The starting design is a nanobody that lies against a helical stretch of its target, a nucleotidyltransferase domain-containing protein from Campylobacterota, using framework residues as well as CDR2 and CDR3.

Target: MKTTISKILYAYDTVLFAYLFGSYANGTHREDSDVDVAVYMDEASLDMQLSLHHELEKRLKKDVDLVILNEVRNIYLLEAILCEGIVLKEHEKRDMFEVRKNHEIIDFKNFKRYIDAA

Starting nanobody: QVQLQESGGGSVQAGGSLKLSCAASGRGIRLSGVGWFRQAPGQDREFVATIDGDGRTNYADSVKGRFTISRDNAKNTGYLQMNSLKPEDTAVYYCAAKIRLLGLNGRPYYYWGQGTQVTVSS

Here is the predicted structure of the unmutated complex.
Amino acid sequence: MKTTISKILYAYDTVLFAYLFGSYANGTHREDSDVDVAVYMDEASLDMQLSLHHELEKRLKKDVDLVILNEVRNIYLLEAILCEGIVLKEHEKRDMFEVRKNHEIIDFKNFKRYIDAA
Amino acid sequence: QVQLQESGGGSVQAGGSLKLSCAASGRGIRLSGVGWFRQAPGQDREFVATIDGDGRTNYADSVKGRFTISRDNAKNTGYLQMNSLKPEDTAVYYCAAKIRLLGLNGRPYYYWGQGTQVTVSS
């Protein structure tokens, strides 16, 4: 699974880096589970998003939940990807992306604890 | 559950016109992007046209000036107006949609239609 997805993603130059997350990353998947893939794209045009989604489903013969990291605003989804995910494609921009996003997650959780304690 | 229903395919003579429709149905959905791809026998599926949530369009070079993509947000429906059709346009046309499901944090998902045949006779 992981190796096959990585090979597909390395053929897409617009995909800078990517993660496998969800049940296939943590080993809890079933036969009918969606494959959860998160990608960061240098240009996330709709035609490229649709083309990638089709190729993943065609090659894997499974339903694919494709997440475009450029668009993710939900802190809990972002945390699931970064903390539980397996890197599928590496890029020089990935480390700084994670540093920045981990700071956002920590700040949100501290703010949430403050509100919940009030 | 989201469903895409394609319609408007068929047979026409070269130089003719067809209008394809792609209607998205489901509870609590909002169409945020539509695309058309096509597949001729023995070939890979190829990009034809997209229209995104901002109304930005993109076309394959082979169809520019002849095809027009549009959408009706109230009906959650995308359209592909195909004019000046050529025998080379013969293919199964697939719609694809980027759809936001209300109540799932507005997270987008991707759906594909079953395909509709377009046949252009010389």

Numbering is sequential along each chain. The nanobody's F37, A96, Y110 and W112 gather around target L50, while its R45 hydrogen bonds to target H54. In CDR3, K98 and R107 form salt bridges with target E71 and D65, respectively. All structures and outcomes here are computed, not measured, so real binding may differ.

## Variant 1

Y110L gives a predicted gain and becomes the running best. The CDR3 tyrosine hydrogen bonds to target Q49 and rests against Q49, L50, H53 and L66. Leucine gives up the hydrogen bond and L66 but keeps the rest. A compact aliphatic group may suit this helix surface better, though the contacts alone don't explain the gain.

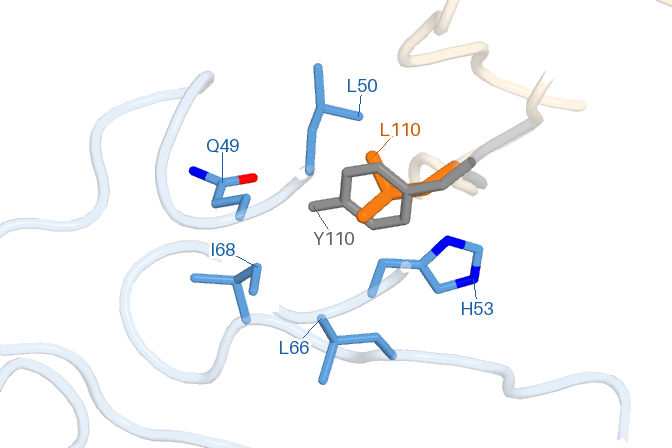
Y110L beside target Q49, L50, H53 and L66, with the old side chain gray, the new one orange and target residues blue. Each close-up shows one of several predicted models, with close polar atoms joined by dashes; a bond that most other predictions lack is treated as absent in the text.

## Variant 2

V34Y, D52P, Y109F and L110G together bring a large predicted loss. The model cannot place this nanobody reliably. Glycine removes the side chain covering target Q49, L50 and H53, a plausible cause, but the other mutations could contribute.

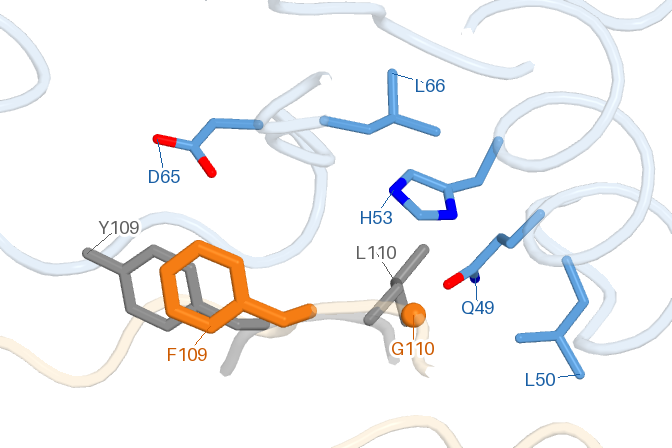
L110G and Y109F near target Q49, L50, H53 and D65.

## Variant 3

The combination of N58R, K98S, R107S and Y109D is predicted to be very harmful, with no dependable binding mode. The serines cannot form salt bridges to target E71 and D65, and aspartate puts negative charge where tyrosine touched D65. An acidic patch probably tolerates this poorly.

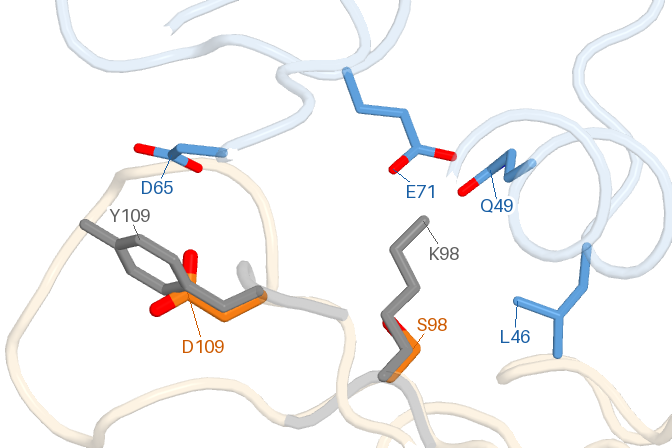
K98S and Y109D with target L46, Q49, D65 and E71.

## Variant 4

With T50R, K98Y, N105T and Y109F, the predicted loss is large and the placement uncertain. Tyrosine lacks the charge that K98 offers target E71, while arginine may crowd the spot where the nanobody's threonine meets target L46 and D47.

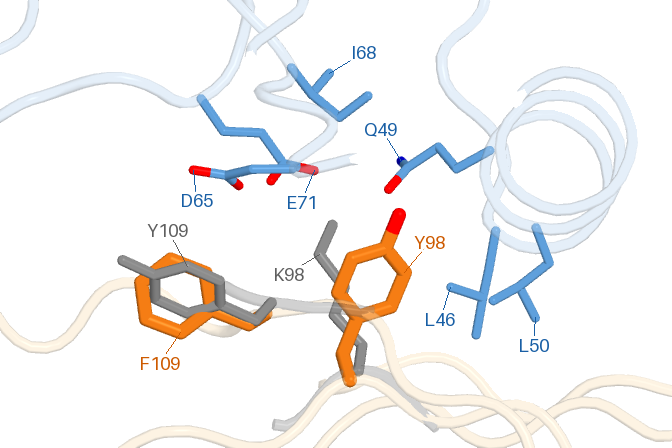
K98Y and Y109F overlaid on the earlier pose, near target Q49, D65 and E71.

## Variant 5

G35F, D52Y, K98L and R107K are predicted to do severe harm. No trustworthy complex emerges. Position 107 stays positive, but leucine at 98 can neither hydrogen bond to target Q49 nor pair with E71. The new aromatic rings may also obstruct target L46 and L50.

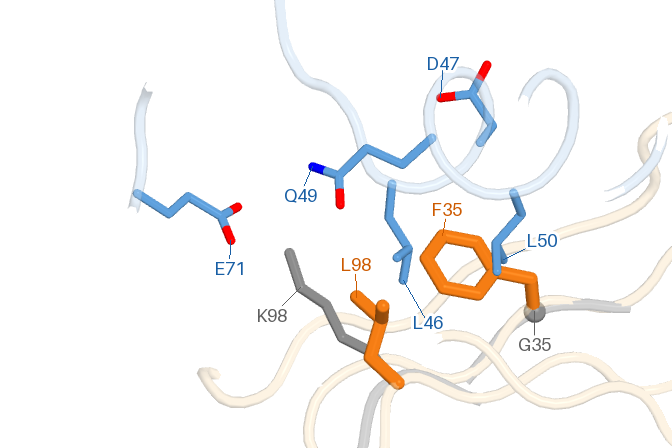
K98L and G35F superimposed on the earlier pose, beside target L46, Q49, L50 and E71.

## Variant 6

A large predicted loss follows T50S, I51P, N58M and L110I. The nanobody still docks, but serine only grazes target L46 and D47, methionine finds no lasting partner, and isoleucine loses target Q49. Framework F37 also loses target S51. Proline gains contact with target L46, yet the thinner packing overall may account for the result.

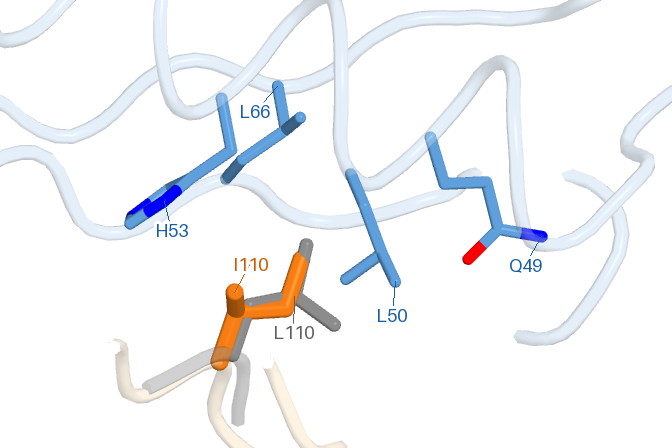
L110I against target Q49, L50, H53 and L66.

## Variant 7

G35N, I51V, Y109R and L110I prove very harmful in the prediction, leaving the docking unresolved. Isoleucine at 110 covered less of the target helix in variant 6, and asparagine adds a polar group near target L50. Neither effect is isolated.

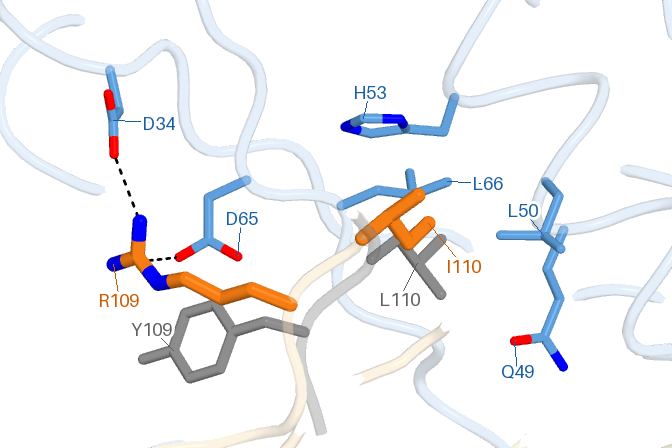
L110I and Y109R with target D34, Q49, L50, H53 and D65.

## Variant 8

V34A, N58S, L104G and Y109R are predicted to be harmless, with no real gain. Arginine keeps tyrosine's contact with target D65 and adds salt bridges to it and to target D34. The other positions had little or no contact beforehand. The charge match looks sensible, but the running best stays.

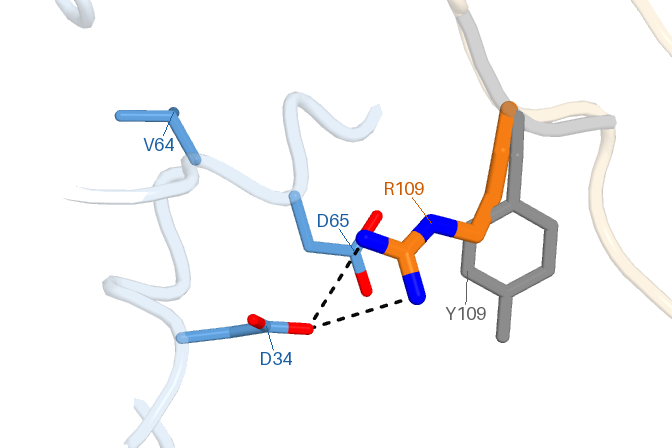
Y109R beside target D34, V64 and D65.

## Variant 9

For T50R, D52G, N105T and R107F, the model predicts a large loss. It finds no convincing arrangement. Phenylalanine cannot replace R107's salt bridge to target D65, and a long arginine at 50 may fit poorly against target L46 and D47.

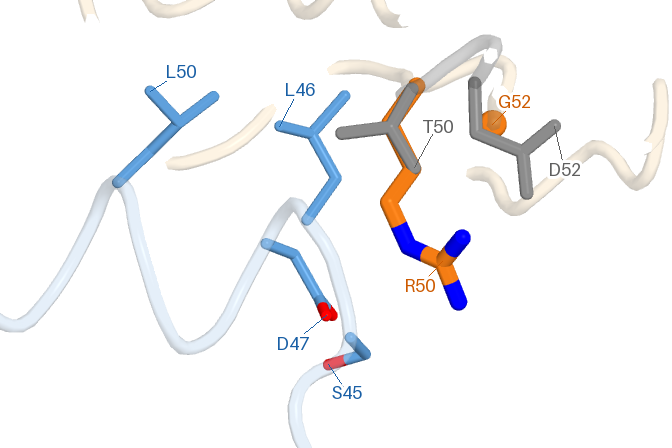
T50R and D52G near target S45, L46, D47 and L50.

## Variant 10

G35Q, T50I, R107Y and Y109N also amount to a large predicted loss, without a reliable pose. Target D65 is left with no positive partner at 107 or 109, and positions 35 and 50 both grow beside the target helix. Either change could matter.

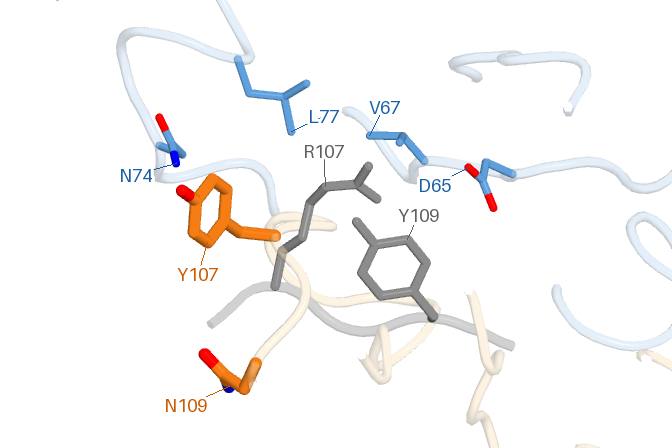
R107Y and Y109N among target D65, V67, N74 and L77.

## Variant 11

Combining T50I, N105P, R107S and Y109F is predicted to be strongly harmful. The complex is poorly defined. Serine lacks the charge and reach that R107 uses to engage target D65 and L77, and proline may reshape CDR3.

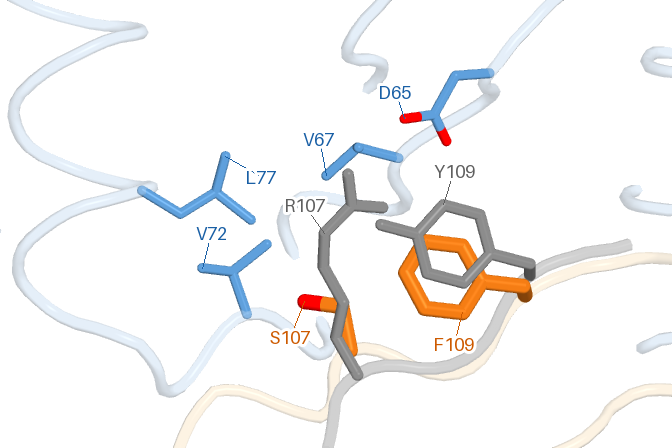
R107S and Y109F near target D65, V67 and L77.

## Variant 12

D52E alone is predicted to be neutral. The CDR2 aspartate only brushes target L46, whereas the longer glutamate lies against it and hydrogen bonds to its backbone. Meanwhile the nanobody's R107 loses target L77, which may offset the benefit. The mutation is not kept here.

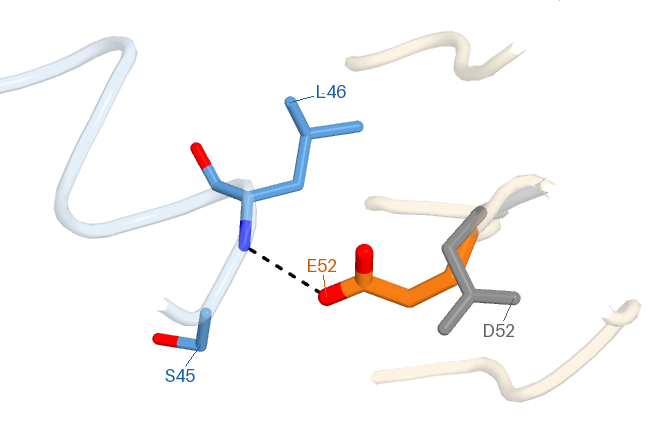
D52E next to target S45 and L46.

## Variant 13

K98H by itself causes a large predicted loss, and the model can no longer settle on a pose. Lysine lies along target L46, hydrogen bonds to Q49 and pairs with E71. Histidine is shorter and mostly uncharged. Since serine, tyrosine and leucine here also accompanied large losses, the site probably needs both reach and positive charge.

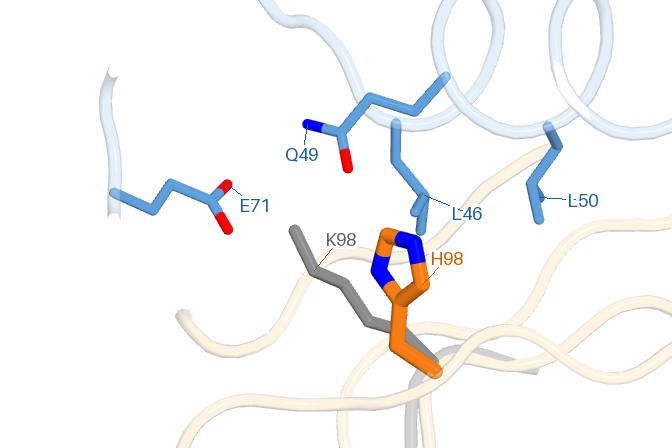
K98H laid onto the earlier pose, with target L46, Q49, L50 and E71.

## Variant 14

V34A, N58S, N105D and Y109R leave the prediction essentially unchanged. Arginine forms a salt bridge with target D65, though not D34 this time, and the nanobody's R107 loses target L77. Aspartate at 105 skims target N74 just as asparagine did. Nothing is carried forward.

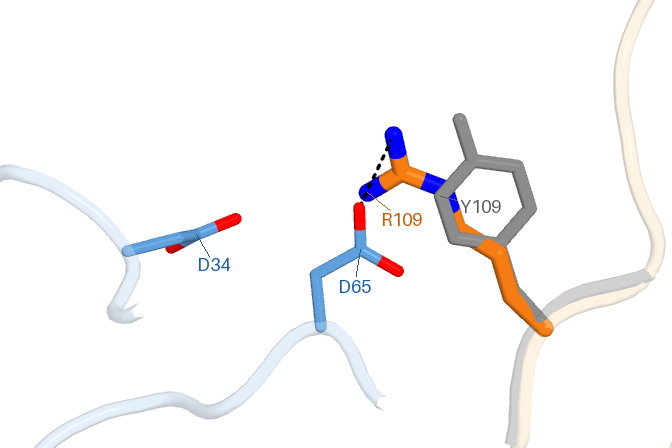
Y109R with target D34 and D65.

## Variant 15

The single mutation G35L is predicted to be very harmful, with no credible docking. This CDR1 glycine sits at the edge of target L50. Phenylalanine, asparagine and glutamine here also accompanied large losses, suggesting there is little room for a side chain, whatever its polarity.

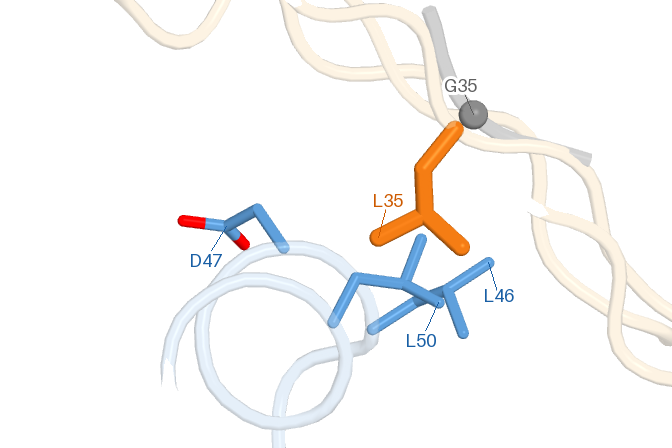
G35L overlaid on the earlier pose, near target L46, D47 and L50.

## Variant 16

On its own, V34A is predicted to be harmless. Valine and alanine both make only glancing contact with target L46, so trimming this CDR1 side chain apparently costs little. The running best keeps valine.

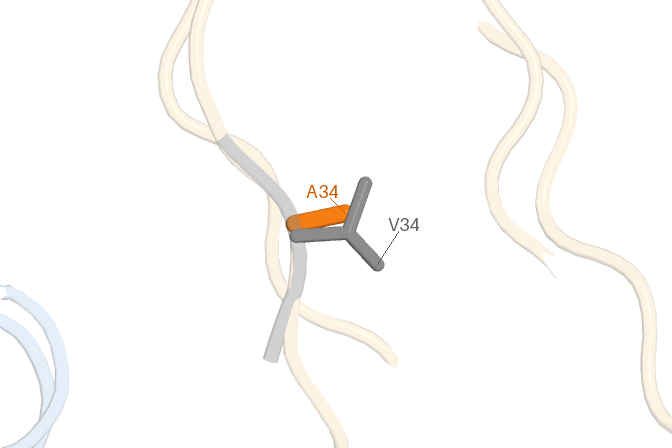
V34A, with no target residue close enough to draw.

## Variant 17

G35L, N105L, R107N and P108W produce a large predicted loss and no reliable placement. G35L does that alone, so little can be learned about the others, although asparagine also removes the charge facing target D65.

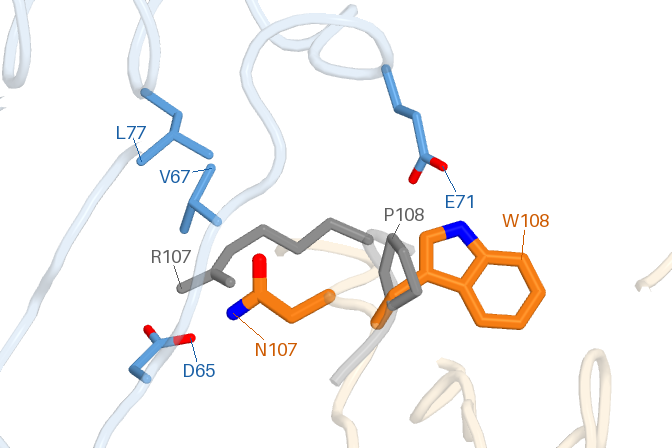
R107N and P108W superimposed on the earlier pose, near target D65, E71 and L77.

## Variant 18

D52E, L101D, P108Y and Y109R are predicted to be helpful together, and become the running best. Tyrosine rests against target E71, which proline hardly reached. Arginine forms salt bridges with target D34 and D65. Glutamate hydrogen bonds to the backbone of target L46, though it comes close to the like charge of D47. Position 101 has no persistent contact before or after.

D52E and Y109R appeared earlier without a gain, so the new mutations or the combination may be responsible. No variant separates them.

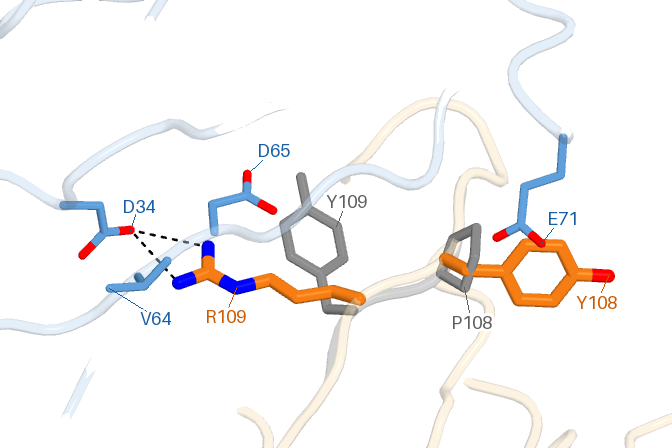
Y109R and P108Y beside target D34, V64, D65 and E71.

## What the target wants

The best design overall is variant 18, carrying D52E, L101D, P108Y, Y109R and Y110L. It is predicted to be far better than the start, with a confidently modelled interface.

Final nanobody: QVQLQESGGGSVQAGGSLKLSCAASGRGIRLSGVGWFRQAPGQDREFVATIEGDGRTNYADSVKGRFTISRDNAKNTGYLQMNSLKPEDTAVYYCAAKIRDLGLNGRYRLYWGQGTQVTVSS

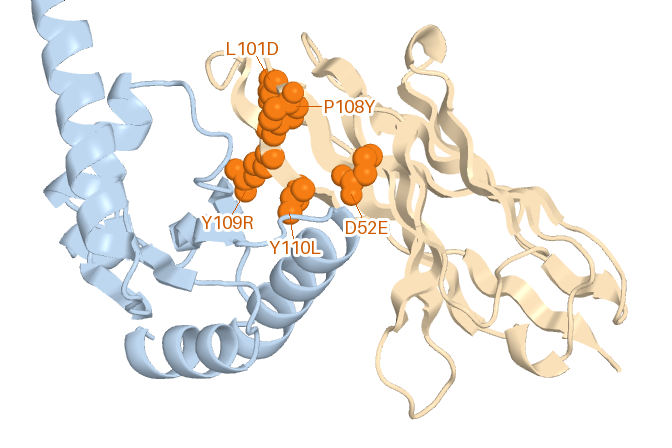
The final complex, with the target pale blue, the nanobody pale orange and the changed side chains as orange spheres.

The predictions favor a close, largely nonpolar fit around target L50, supplied by the nanobody's F37, A96, L110 and W112, with leucine preferred to tyrosine at 110. Framework R45 and F47 meet target H54 and D47, and the nanobody's T50 covers target L46 and D47, though none of these is tested alone.

They also favor long, positive side chains facing the acidic residues: lysine at 98 for target E71 and arginine at 107 for target D65. Every variant replacing R107 fares badly, always alongside other mutations. Arginine at 109, tyrosine at 108 and glutamate at 52 add contacts, but their benefit appears only in combination.

The clearest things to avoid are replacing K98 and adding bulk at G35. Swapping the nanobody's T50 or L110 also looks risky, while its positions 34, 58, 104 and 105 tolerate modest changes without a predicted gain.